Side-chain replacements in a minibinder against methylated-DNA--protein-cysteine methyltransferase

The target is methylated-DNA--protein-cysteine methyltransferase.

Target sequence: MPAYFYESILGEICIAENNGEITNVYFPNEKLSLDMEIAEAPILKEANNQLQSYLKGQLKEFSLPLNPKGTEFMKKVWIALCEIPYGETASYKDIAEKIGSPKAARAVGLANNRNPIPIIIPCHRVIGKNGSLIGYGGGLELKKTLLSIEER

Starting binder: MEELVNIAKKLAKSSKDQTEKIKLLKSLNSTIAEFEGGEIPDYDYDDEDEDNESIKPYLEVAIDHFEKYKDTYGDKMKELISLLKKVKASL

All structures and outcomes here are a model's predictions, and none has been verified by measurement.

The first variant changes the binder's V to L at position 61 and scores far below the incumbent, the starting design. From helix 3, V61 nestles against target F73, M74, L110 and A111. L61 trades F73 and A111 for A107 and R114, and binder L25 and E50 lose hold of target R106. The longer side chain probably fits this patch poorly and shifts the binder.

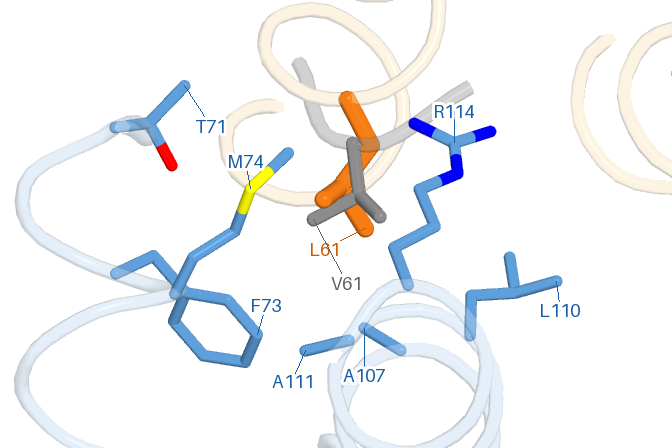
V to L at position 61, with the old side chain gray, the new one orange and target residues, including F73, M74 and L110, blue. Each close-up shows one of several predicted models, with close polar atoms joined by dashes; some don't hold up in repeat predictions, and the text doesn't count them.

Y to W at position 58 is predicted to be tolerated, without gain, so the incumbent stays. Either ring on helix 3 lies against target R106, A107 and L110, and the larger one finds no new partner.

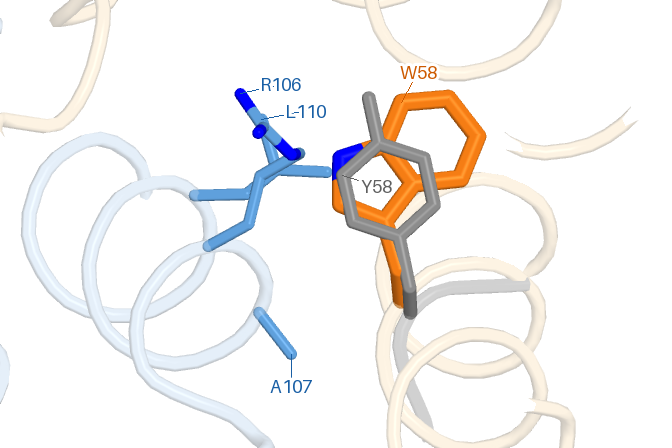
Y to W at position 58, beside target R106, A107 and L110.

Y to F at position 43 scores level with the incumbent. This loop residue keeps target Y92 and R106 and adds A105 and G109, while binder V61 loses target A111. The hydroxyl appears dispensable.

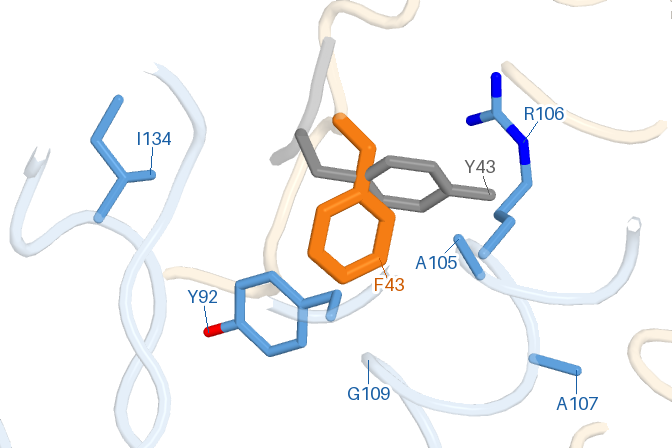
Y to F at position 43, near target Y92, A105, R106 and G109.

A variant with L to E at position 25 and Y to V at position 58 is far less likely to bind, by the model. In the incumbent, L25 on helix 2 and Y58 both lean on target R106. The variant cannot be placed reliably, so its contacts are unknown. Lost nonpolar packing is a plausible cause, but neither replacement is isolated.

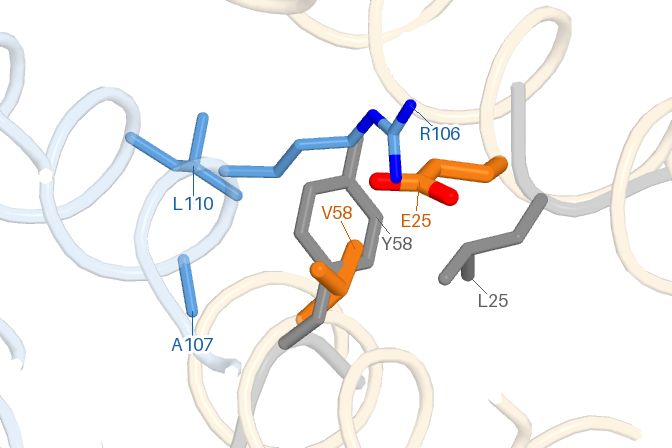
L to E at position 25 and Y to V at position 58, with target R106, A107 and L110.

D to G at position 44 with E to I at position 50 comes out even in the prediction. In the loop, G44 only grazes target K129, where D44 rested, and I50 gives up the salt bridge to target R106. New packing elsewhere, including binder I32 on target L110, may compensate.

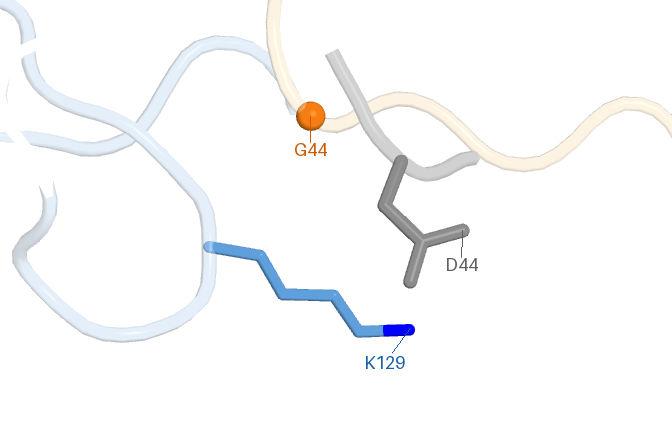
D to G at position 44, beside target K129.

Combining L to E at position 25 with V to L at position 61 is predicted to be severely damaging. No dependable arrangement emerges to show what becomes of their contacts with target R106 and the M74 patch. L61 is very costly alone, so the share due to E25 remains unclear.

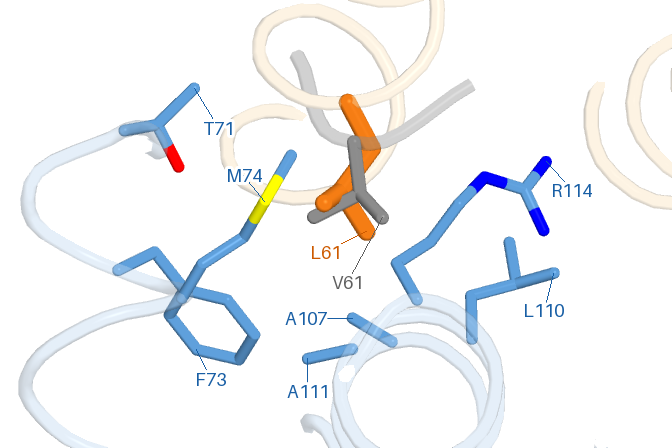
V to L at position 61, with target F73, M74, L110 and A111.

On its own, D to G at position 44 scores about the same as the incumbent. Its contact with target K129 fades, and binder D42 moves against that lysine, perhaps standing in for the missing aspartate.

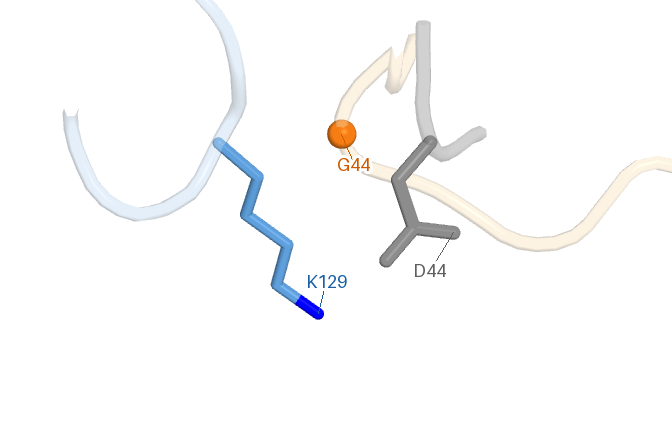
D to G at position 44 near target K129, with the old binder superimposed on the new pose.

E to F at position 60 comes out behind in the prediction. On helix 3, E60 brushes target T71 and F73, whereas F60 brushes only T71. The ring gains no real packing, though such faint contacts do not explain the loss.

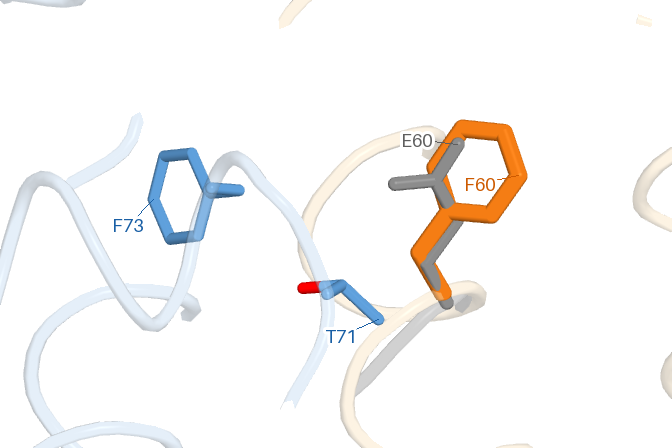
E to F at position 60, beside target T71 and F73.

E to P at position 50 is predicted to be tolerated, and the starting design remains the incumbent. The salt bridge to target R106 disappears again, while binder E60 gains a hydrogen bond to target T71. That bridge seems to be expendable.

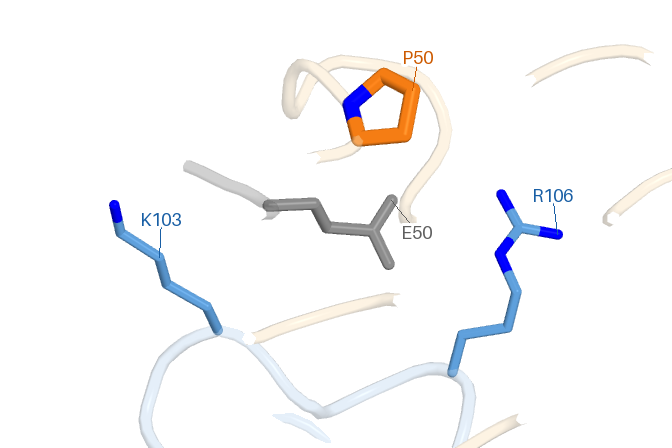
E to P at position 50, near target K103 and R106.

E to K at position 39 comes out ahead in the prediction, and this variant becomes the incumbent. E39 hardly reaches target G135 from the binder's loop. K39 lies against target G137 and makes backbone hydrogen bonds with N113 and Y136. Target R114 also exchanges its hydrogen bond with binder H65 for a salt bridge with D64. Since the lysine forms no salt bridge itself, it probably helps by letting the loop settle onto the target.

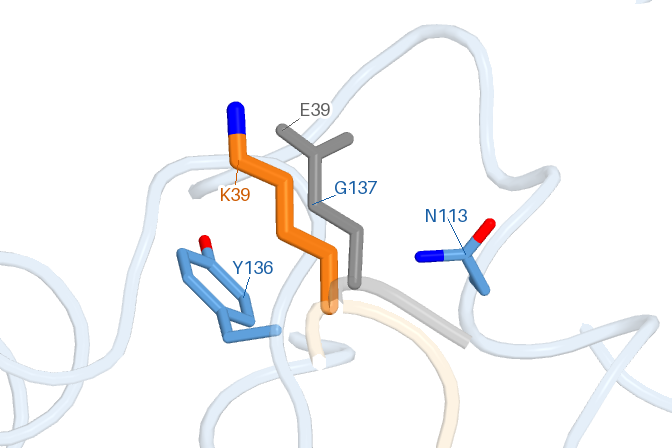
E to K at position 39, with target N113, Y136 and G137.

Adding E to I at position 50 and P to L at position 57 makes the design more likely to bind, by the model, and both join K39 in the incumbent. I50 drops the bridge to target R106 and just skims K103. L57 keeps target F73 but leaves A107, and binder E60 gains a hydrogen bond to target T71. Removing proline may relax helix 3, but the gain cannot be assigned to either replacement alone.

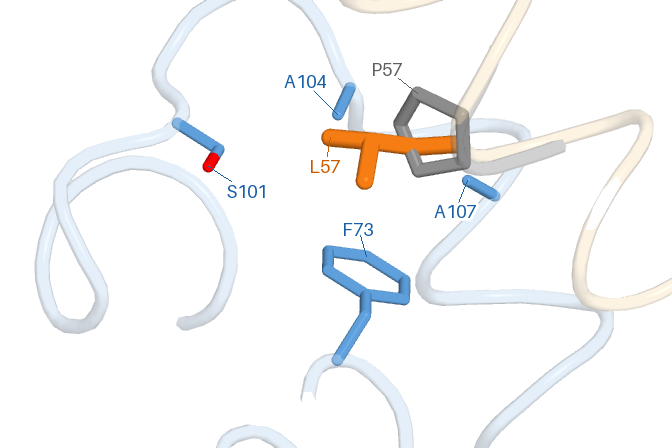
P to L at position 57, near target F73, A104 and A107.

The reversal, K to E at position 39, scores below the incumbent. The backbone hydrogen bonds with target N113 and Y136 vanish, and binder I40 lifts off target L110. This supports the idea that lysine helps seat the loop, and K39 stays.

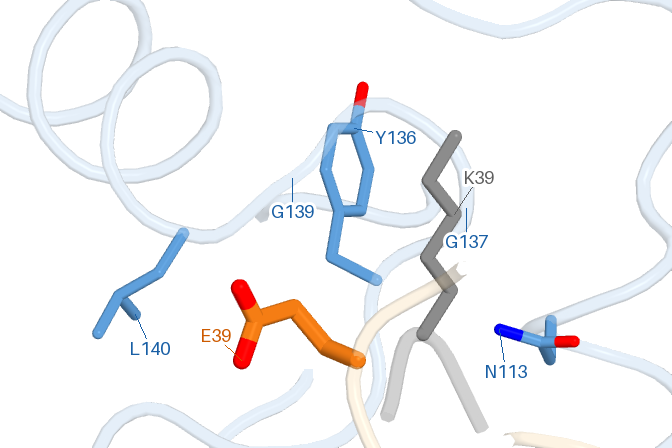
K to E at position 39, with target N113, Y136, G137 and L140.

H to F at position 65 leaves the prediction essentially unchanged. Both rings rest on target R114 from helix 3, so the polar nitrogens of histidine seem unnecessary in this incumbent.

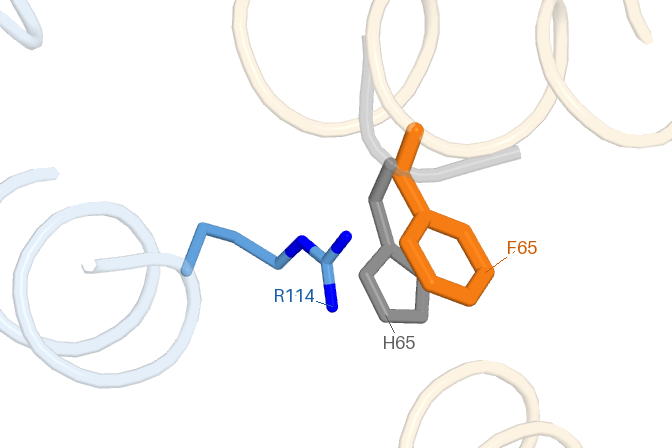
H to F at position 65, beside target R114.

H to L at position 65 also scores level, and H65 is retained. Leucine keeps the contact with target R114, suggesting that an aliphatic side chain serves as well as a ring.

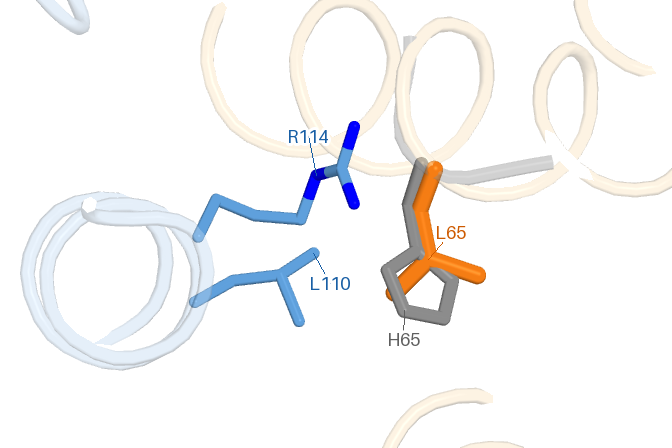
H to L at position 65, near target L110 and R114.

V to I at position 5 with Y to D at position 45 is predicted to be damaging. Position 5, in helix 1, has no lasting contact with the target in either form. In the loop, Y45 spreads across target Y92, A105, R106 and G109, and D45 exchanges all this for a salt bridge with target K129. Losing the ring is the likelier cause, though an effect of I5 on the fold is not excluded.

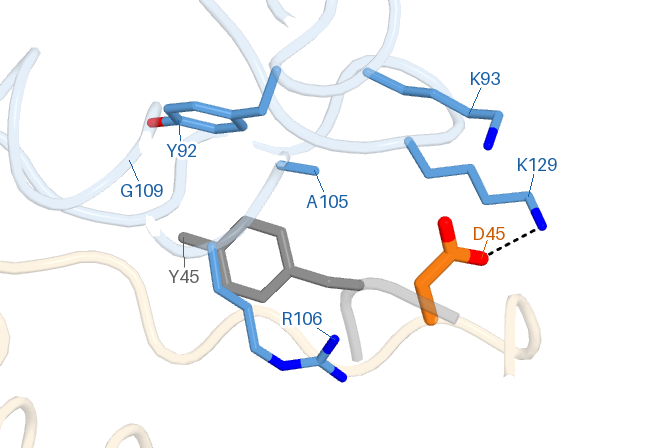
Y to D at position 45, with target Y92, A105, R106 and K129.

With L to A at position 57, the design is about as likely to bind, by the model, and L57 stays. Alanine still touches target F73, so leucine's bulk appears unnecessary. This fits, without proving, a benefit from simply removing proline.

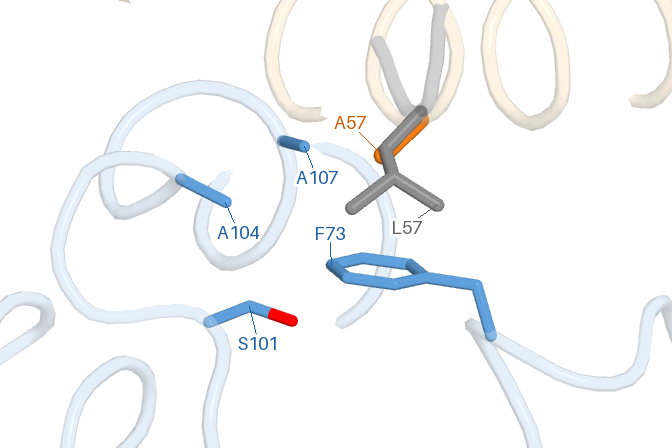
L to A at position 57, near target F73, A104 and A107.

H to F at position 65 with K to D at position 68 comes out even in the prediction and is not carried forward. F65 stays against target R114, and on helix 3 D68 turns a close approach of like charges into a salt bridge with that arginine. Water may weaken such a pairing, or the loss of the bridge from binder D46 to target K129 may offset it.

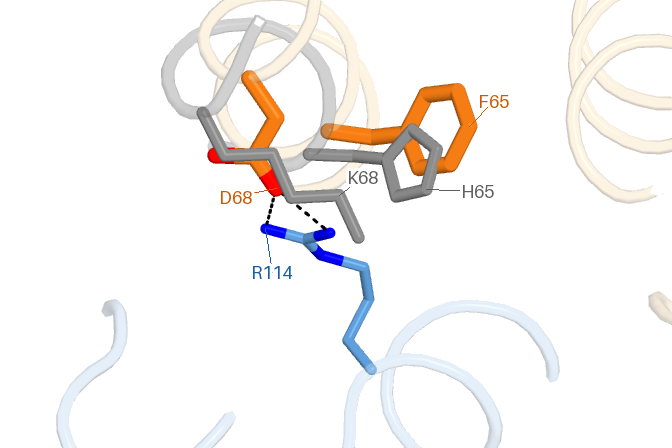
H to F at position 65 and K to D at position 68, beside target R114.

The best design overall carries E to K at position 39, E to I at position 50 and P to L at position 57. It comes out far ahead of the start in the prediction, with a confidently modelled interface.

Final binder: MEELVNIAKKLAKSSKDQTEKIKLLKSLNSTIAEFEGGKIPDYDYDDEDIDNESIKLYLEVAIDHFEKYKDTYGDKMKELISLLKKVKASL

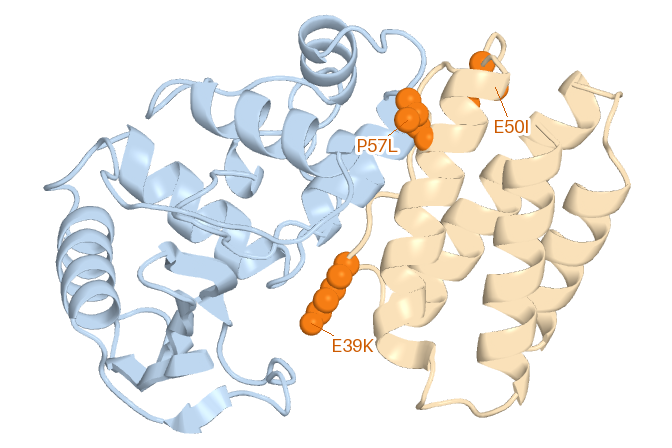
The final complex, with the target pale blue, the binder pale orange and the side chains that differ from the start as orange spheres.

Against this target, the predictions favor a binder that combines a closely fitted helix with a well-seated loop. On helix 3, position 61 suits a compact valine against target F73, M74, L110 and A111. Position 58 suits a large aromatic, Y or W, over target R106, A107 and L110, with binder L25 and N29 also flanking R106. Position 57 accepts L or A, and position 65 accepts H, F or L.

In the loop, the predictions favor lysine over glutamate at position 39, along with backbone hydrogen bonds to target N113 and Y136. The best design holds aromatic rings at positions 43 and 45 beside target Y92. Individual salt bridges seem to matter less, since removing the one at position 50 or adding one at position 68 changes little. The replacements to avoid are leucine at 61 and phenylalanine at 60 and, with less certainty because they appear only in pairs, glutamate at 25, valine at 58 and aspartate at 45.